# A helical minibinder against heat shock protein 15

The binder covers a strongly basic surface of bacterial heat shock protein 15. Lysines and arginines from the target's helices and loops surround a tryptophan, and a loop from later in the chain borders the patch. The binder, a 64-residue miniprotein, lays two helices across this surface.

Target sequence: MESVRIDKWLWAARFYKTRSIAKESLMSGKVKVSGHNPKPSYQVKVGDQLRIRRGNDLFHVVVKGMSDKRLSAPLAQALYEETEESRLARERQKEERLVAPDTQHRPDKKQRRQLRDFKSL

Starting binder sequence: SELEAVYAILEVMEDVMNYYIDEYDRSGGSQNPELERIIERLQRQYAIVDREYERLEREEEEQQ

Computed backbone of the complex, before any changes:
Amino acid sequence: MESVRIDKWLWAARFYKTRSIAKESLMSGKVKVSGHNPKPSYQVKVGDQLRIRRGNDLFHVVVKGMSDKRLSAPLAQALYEETEESRLARERQKEERLVAPDTQHRPDKKQRRQLRDFKSL
Amino acid sequence: SELEAVYAILEVMEDVMNYYIDEYDRSGGSQNPELERIIERLQRQYAIVDREYERLEREEEEQQ
Repeated sequence: MESVRIDKWLWAARFYKTRSIAKESLMSGKVKVSGHNPKPSYQVKVGDQLRIRRGNDLFHVVVKGMSDKRLSAPLAQALYEETEESRLARERQKEERLVAPDTQHRPDKKQRRQLRDFKSL
Repeated sequence: SELEAVYAILEVMEDVMNYYIDEYDRSGGSQNPELERIIERLQRQYAIVDREYERLEREEEEQQ
């Protein structure tokens, strides 16, 4: 498999729960390929560097594999490699949210609710 | 529109697939061949509907 649409890839890799959410995220500029806002039909290739925003989380990943099907969690994680800096930054932000009282405005209650629903499924 | 209607069908199918794939993960993977068959059938039907969606999407882009 040489390429796949980025909206399918994001869904297949489980960055977004549905393609609808992936497509909305692409159109609102939450996903970048090498600093550009791709169309949902952009064909992803192995080696592409993606910057993916999901709520308060920012992932910086390198594409390692292709799928046009939504995968189980272990297989989905094999489609990409997150940079160490990206992972550490997410962990630091998570700790800051847990320590600080709710004095900070959270930018997207819908995404926070969706993350909670994902964990309980 | 026809494009929106087909997209809504895809969303329903995604919700169903998410449920069964999560169940597959919870059961430890390939220990449940019945569940694997359900997921495979859903993936095949999804691909058929998705092909129609992409056709309709292309047709809208060509009208610009």

All structures and binding effects described here come from computation, and none is an experimental finding. Each step makes one or more substitutions in the reference, the best design up to that point, and is compared with it.

## Acidic residues facing target arginines

Step 1 makes D25N in the binder's first helix, and predicted affinity decreases. In the reference, D25 forms a salt bridge with target R14, rests against target S72 and hydrogen bonds to the backbone of target A73. Asparagine has nearly the same shape but no charge, so the missing attraction to R14 is a likely cause. The variant cannot be placed reliably on the target, which leaves its contacts unknown. D25 stays.

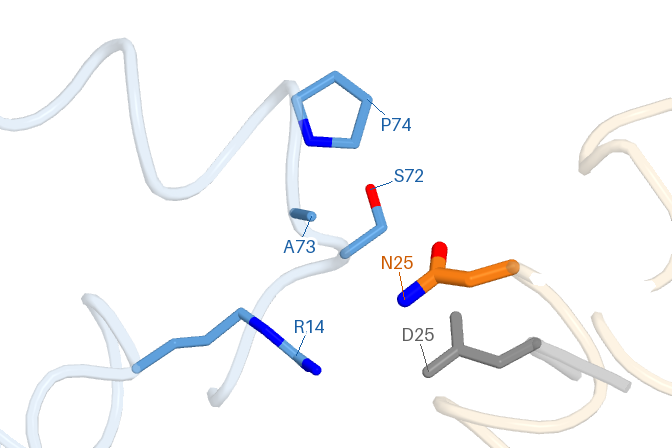
Binder D25N near target R14, S72 and A73, with the old side chain in gray, the new one in orange and target residues in blue. Throughout, dashed lines are the polar contacts of just the one model drawn; only those that persist from model to model count as bonds in the text.

Step 2 combines D25N+D50E and is predicted to destabilize the complex severely. Binder D50, in the second helix, normally forms salt bridges with target K8 and R19. Glutamate keeps the charge but carries it one methylene farther out. The loss exceeds that of D25N alone, suggesting that the longer acid adds a penalty in this background. Again the modelled binding arrangement is too uncertain to read, and both substitutions are dropped.

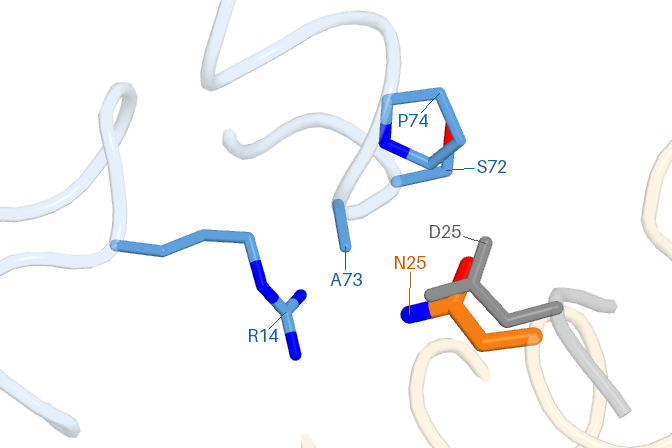
The D25N substitution of this pair, beside target R14, S72 and A73.

## Along the first helix

Step 3 introduces Y7F, and the predicted effect is positive. Binder Y7 lies against target S20 and K23 and hydrogen bonds to the S20 backbone. Phenylalanine gives up that bond and keeps the packing. One possible reading is that the hydroxyl's bond does not repay the cost of taking it out of water in this position. The F7 design becomes the reference.

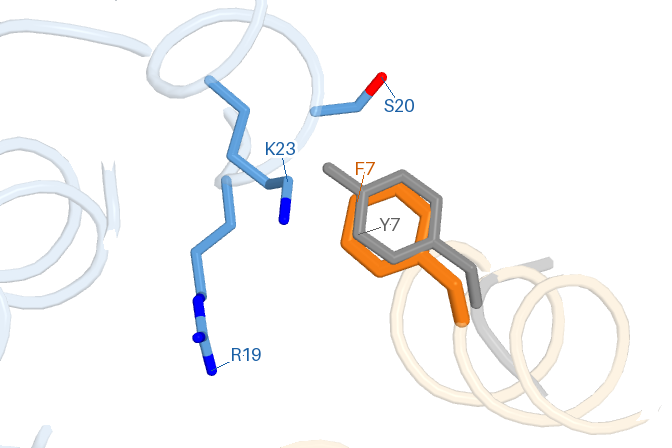
Binder Y7F next to target R19, S20 and K23.

With I21V in step 4, predicted affinity is essentially unchanged. Binder I21 leans on target R70, whereas the smaller valine meets target S72. Nearby contacts shuffle: binder N18 gains a hydrogen bond to target W11, binder E11 loses its bond to target S20, and binder Y24 leaves S72. This stretch of loop seems to accept either branched side chain. The reference keeps I21.

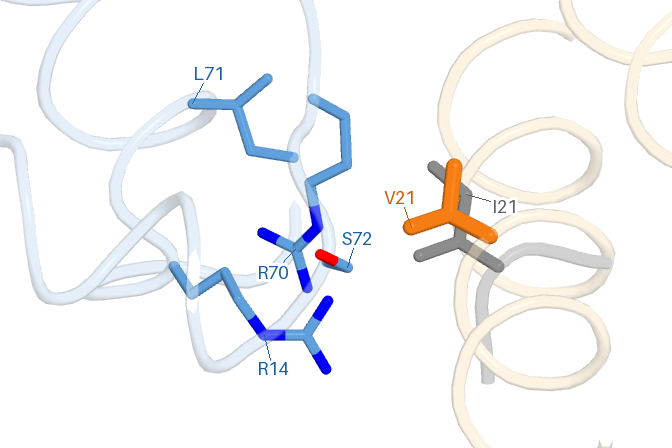
Binder I21V among target R14, R70, L71 and S72.

Step 5 tests E14T, and the predicted effect is neutral. Binder E14 lies across target W11, T18 and R19 and hydrogen bonds to the R19 backbone. Threonine still touches W11 and T18 but no longer reaches R19, and the bond from binder E11 to target S20 also disappears. The remaining packing apparently suffices without a charge at position 14. With nothing gained, E14 is retained.

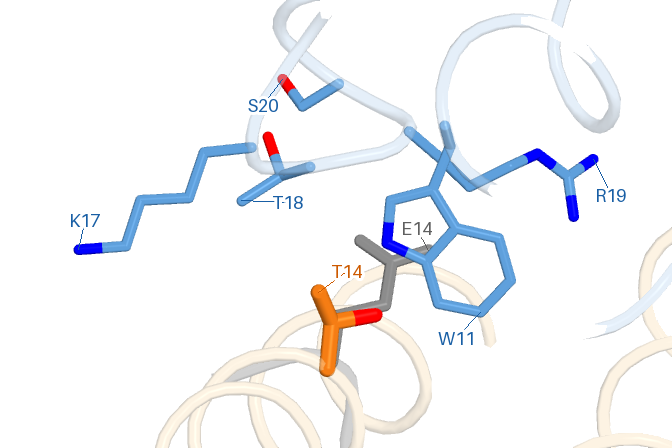
Binder E14T facing target W11, T18 and R19.

In step 6, Y24Q is predicted to destabilize the complex. The ring of binder Y24 rests on target S72, which glutamine only grazes, although binder I21 picks up contact with that serine. A broad, rigid ring may cover the loop better than a flexible amide. That is not a full explanation, since step 4 loses the same packing without a penalty. Y24 remains.

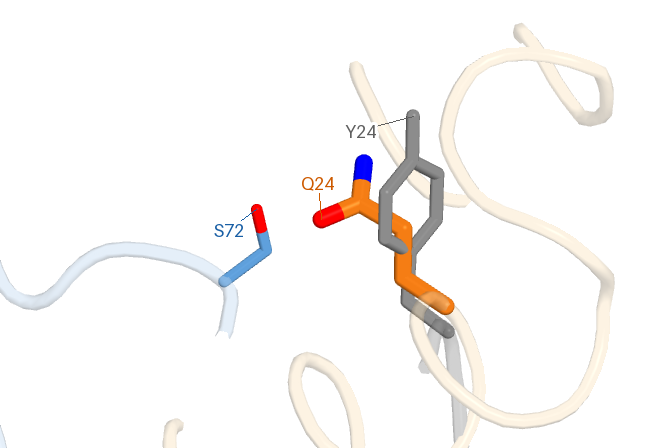
Binder Y24Q beside target S72.

Step 7 makes F7S, leaving predicted affinity about level. Binder F7 sits against target S20 and K23, while serine has no lasting contact with the target. The ring's packing therefore appears dispensable, and the gain in step 3 may owe more to removing an awkwardly placed tyrosine hydroxyl than to anything phenylalanine provides. F7 stays in the reference.

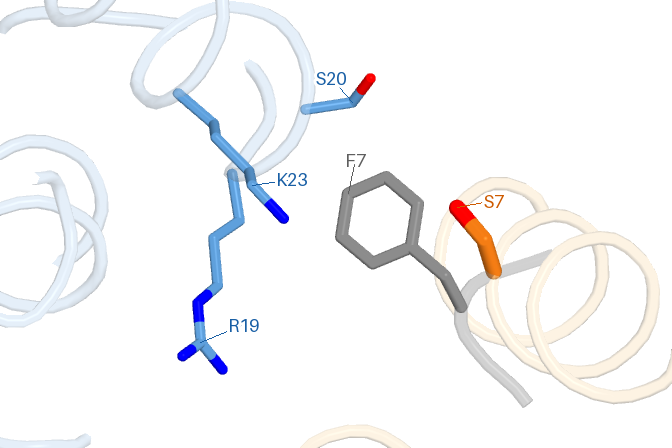
Binder F7S near target R19, S20 and K23.

## Around the target's tryptophan and bordering loop

Step 8 pairs M17I+Q43H, and predicted affinity increases. Binder I17 contacts target W11 as methionine did, with a stiffer, branched side chain. On the second helix, Q43 rests on target K69 and hydrogen bonds to the backbone of target R70. Histidine preserves both interactions and also packs against R70, while binder I21 gains contact with target L71. A closer fit along this loop is plausible, but the benefit cannot be assigned to either substitution alone. Both are carried forward.

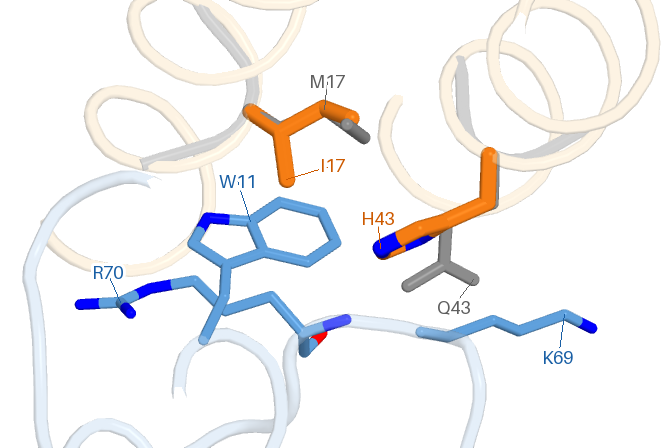
Binder M17I and Q43H with target W11, K69 and R70, the old binder superimposed on the new pose.

For Y24W+E57Q in step 9, the predicted effect is negative. Tryptophan at binder position 24 still lies on target S72. Binder E57 forms salt bridges with target R5 and K23, whereas glutamine manages only a hydrogen bond to R5. New packing of binder F7 on target R19 and binder E11 on target T18 does not compensate. Losing an acid beside basic residues is a reasonable suspect, though the bulkier ring could also contribute. Neither substitution is kept.

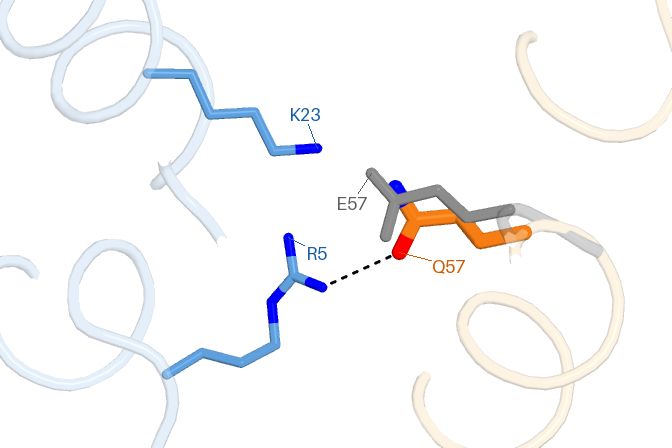
The binder's E57Q substitution opposite target R5 and K23.

Step 10, I21L, produces no appreciable change in predicted affinity. In the current reference, binder I21 touches target L71. Leucine touches both R70 and L71, but binder D25 loses its hydrogen bond to the backbone of target A73. These changes may offset each other. Together with step 4, this suggests that position 21 tolerates several aliphatic shapes. Isoleucine stays.

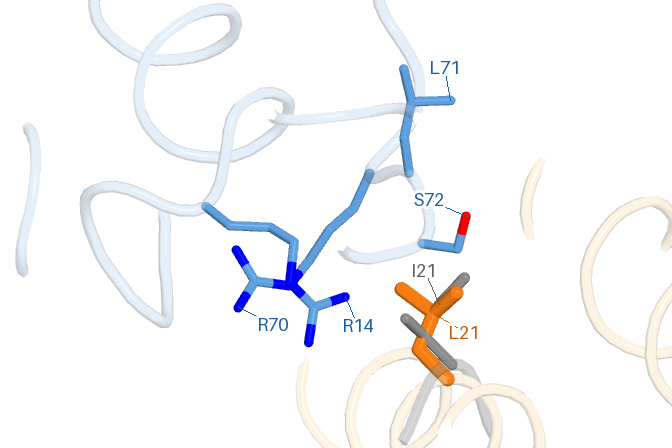
Binder I21L alongside target R70, L71 and S72.

## The basic helices and the surface near T18

Step 11 makes Y53F in the second helix and is predicted to stabilize the complex. Binder Y53 hydrogen bonds to target K23, while phenylalanine merely brushes target R5, R19 and K23. On the first helix, binder F7 gains packing on target R19, and binder E11 moves from target S20 to T18. Removing the hydroxyl may let the binder settle differently, but similar contacts appear in step 9, so they do not clearly explain the gain. F53 joins the reference.

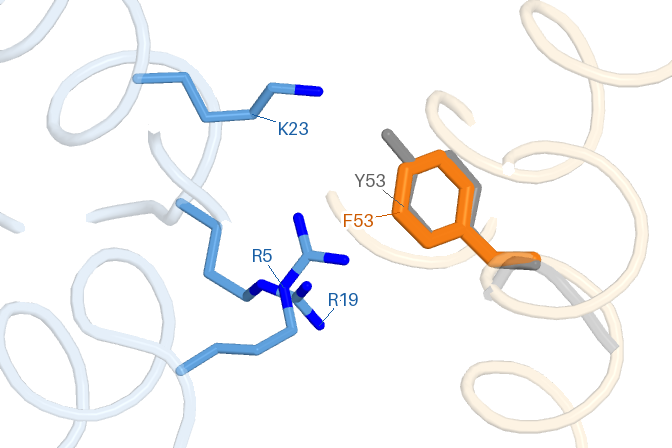
Binder Y53F near target R5, R19 and K23.

Step 12 applies E11R+E14D, and predicted affinity decreases sharply. Binder E11 packs against target T18, and the arginine lies on target S20 instead. Aspartate at binder position 14 keeps the T18 contact and the R19 backbone bond, but trades packing on target W11 and R19 for a hydrogen bond to W11. Binder N18 loses its own bond to W11 and F7 leaves target K23, while binder E54 gains salt bridges with target R5 and R19.

Reversing a charge beside such a positive surface could be costly, and so could bringing a short acid close to the tryptophan. The pair does not separate these possibilities, and both substitutions are discarded.

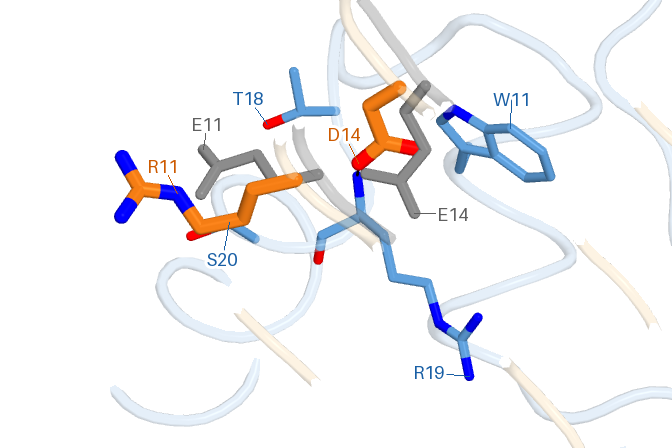
Binder E11R and E14D facing target W11, T18, R19 and S20.

With A5R+D15E in step 13, the predicted effect is positive. Binder position 5 has no persistent target contact as either alanine or arginine, and position 15 only skims target T18 with either acid. The contacts do not account for the improvement. Glutamate generally suits helices better than aspartate, so an effect within the binder is possible, but neither substitution is tested alone. Both enter the reference.

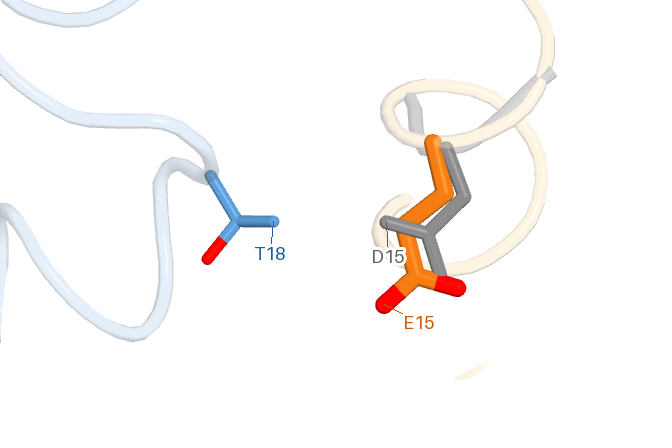
The binder's D15E substitution near target T18.

## The second helix against W11 and R70

In step 14, Y46W lowers predicted affinity. Binder Y46 packs against target W11 and, in this reference, hydrogen bonds to target R19. Tryptophan spreads across target K8, W11 and R19 but lacks that bond, and binder E11 regains contact with target S20. The broader ring may fit poorly, or this particular hydroxyl may be worth more than the added packing. Y46 is retained.

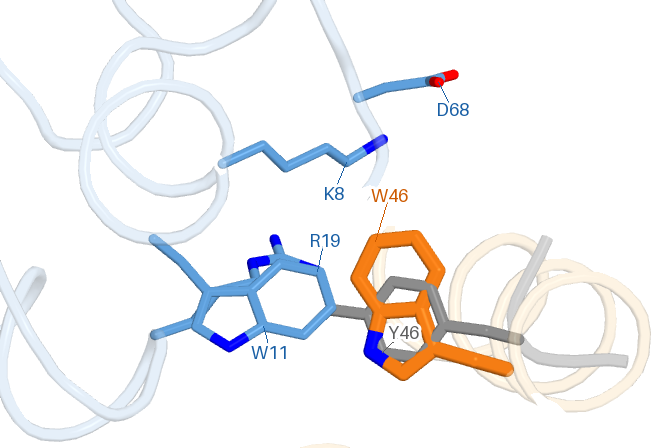
Binder Y46W among target K8, W11 and R19.

Step 15 introduces H43N, which is predicted to destabilize the complex strongly. Binder H43 lies along target K69 and R70 and hydrogen bonds to the R70 backbone. Asparagine keeps only the K69 contact, and binder F7 also loses target K23. Since both glutamine and histidine make the backbone bond, asparagine is probably too short to reach it. H43 stays.

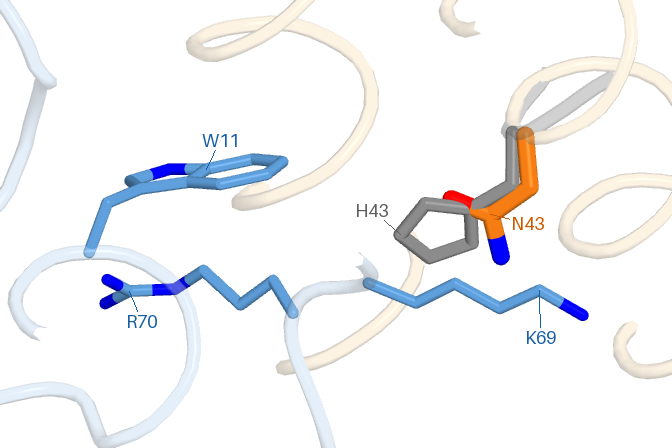
Binder H43N next to target W11, K69 and R70.

## Acids on the first helix

Step 16 combines E11G+D25E, and predicted affinity holds roughly steady. Glycine at binder position 11 gives up nearly all contact with target T18. E25 reproduces the aspartate's interactions with target R14, S72 and the A73 backbone, although binder Y24 slips off S72. Barring effects that cancel, position 11 seems to contribute little, and charge seems to matter more than length at position 25. The reference is unchanged.

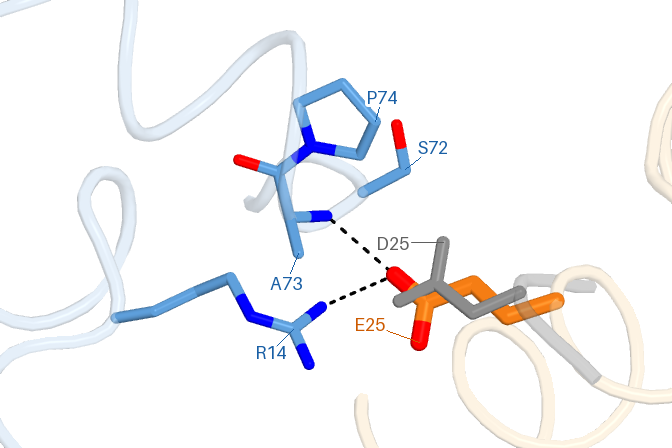
The binder's D25E substitution beside target R14, S72 and A73.

## What the target favors

The best design is the reference from step 13, carrying A5R+Y7F+D15E+M17I+Q43H+Y53F. Its predicted affinity is far above that of the starting binder, and its interface is modelled with confidence.

Final binder sequence: SELERVFAILEVMEEVINYYIDEYDRSGGSQNPELERIIERLHRQYAIVDREFERLEREEEEQQ

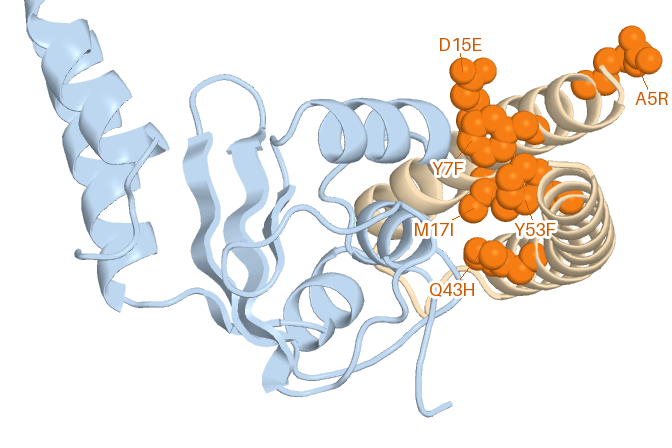
The whole final complex, with the target in pale blue, the binder in pale orange and side chains that differ from the start as orange spheres.

The predictions favor acids opposite the target's basic residues. The clearest case is binder position 25, facing target R14, where aspartate or apparently glutamate serves and asparagine does not. Binder D22 also pairs with R14, D50 with target K8 and R19, and E57 with target R5. D22 is untested, and the evidence for keeping D50 and E57 comes from paired substitutions.

Along the target loop from K69 to A73, the models favor a side chain at binder position 43 that reaches the R70 backbone, with histidine in the best design. They also favor tyrosine over glutamine at 24 and accept isoleucine, valine or leucine at 21. Target W11 is covered by binder E14, I17 and Y46, with a hydrogen bond from N18. Position 46 does better with tyrosine than tryptophan, while position 14 tolerates threonine.

Near target K23, phenylalanine is predicted to beat tyrosine at binder positions 7 and 53, although serine does about as well as phenylalanine at 7. A hydroxyl's hydrogen bond is therefore no guarantee of benefit. The predictions weigh most heavily against H43N, E11R+E14D and D25N+D50E, which suggests caution about shortening a side chain that reaches the target's backbone or removing negative charge from the face that meets this basic surface.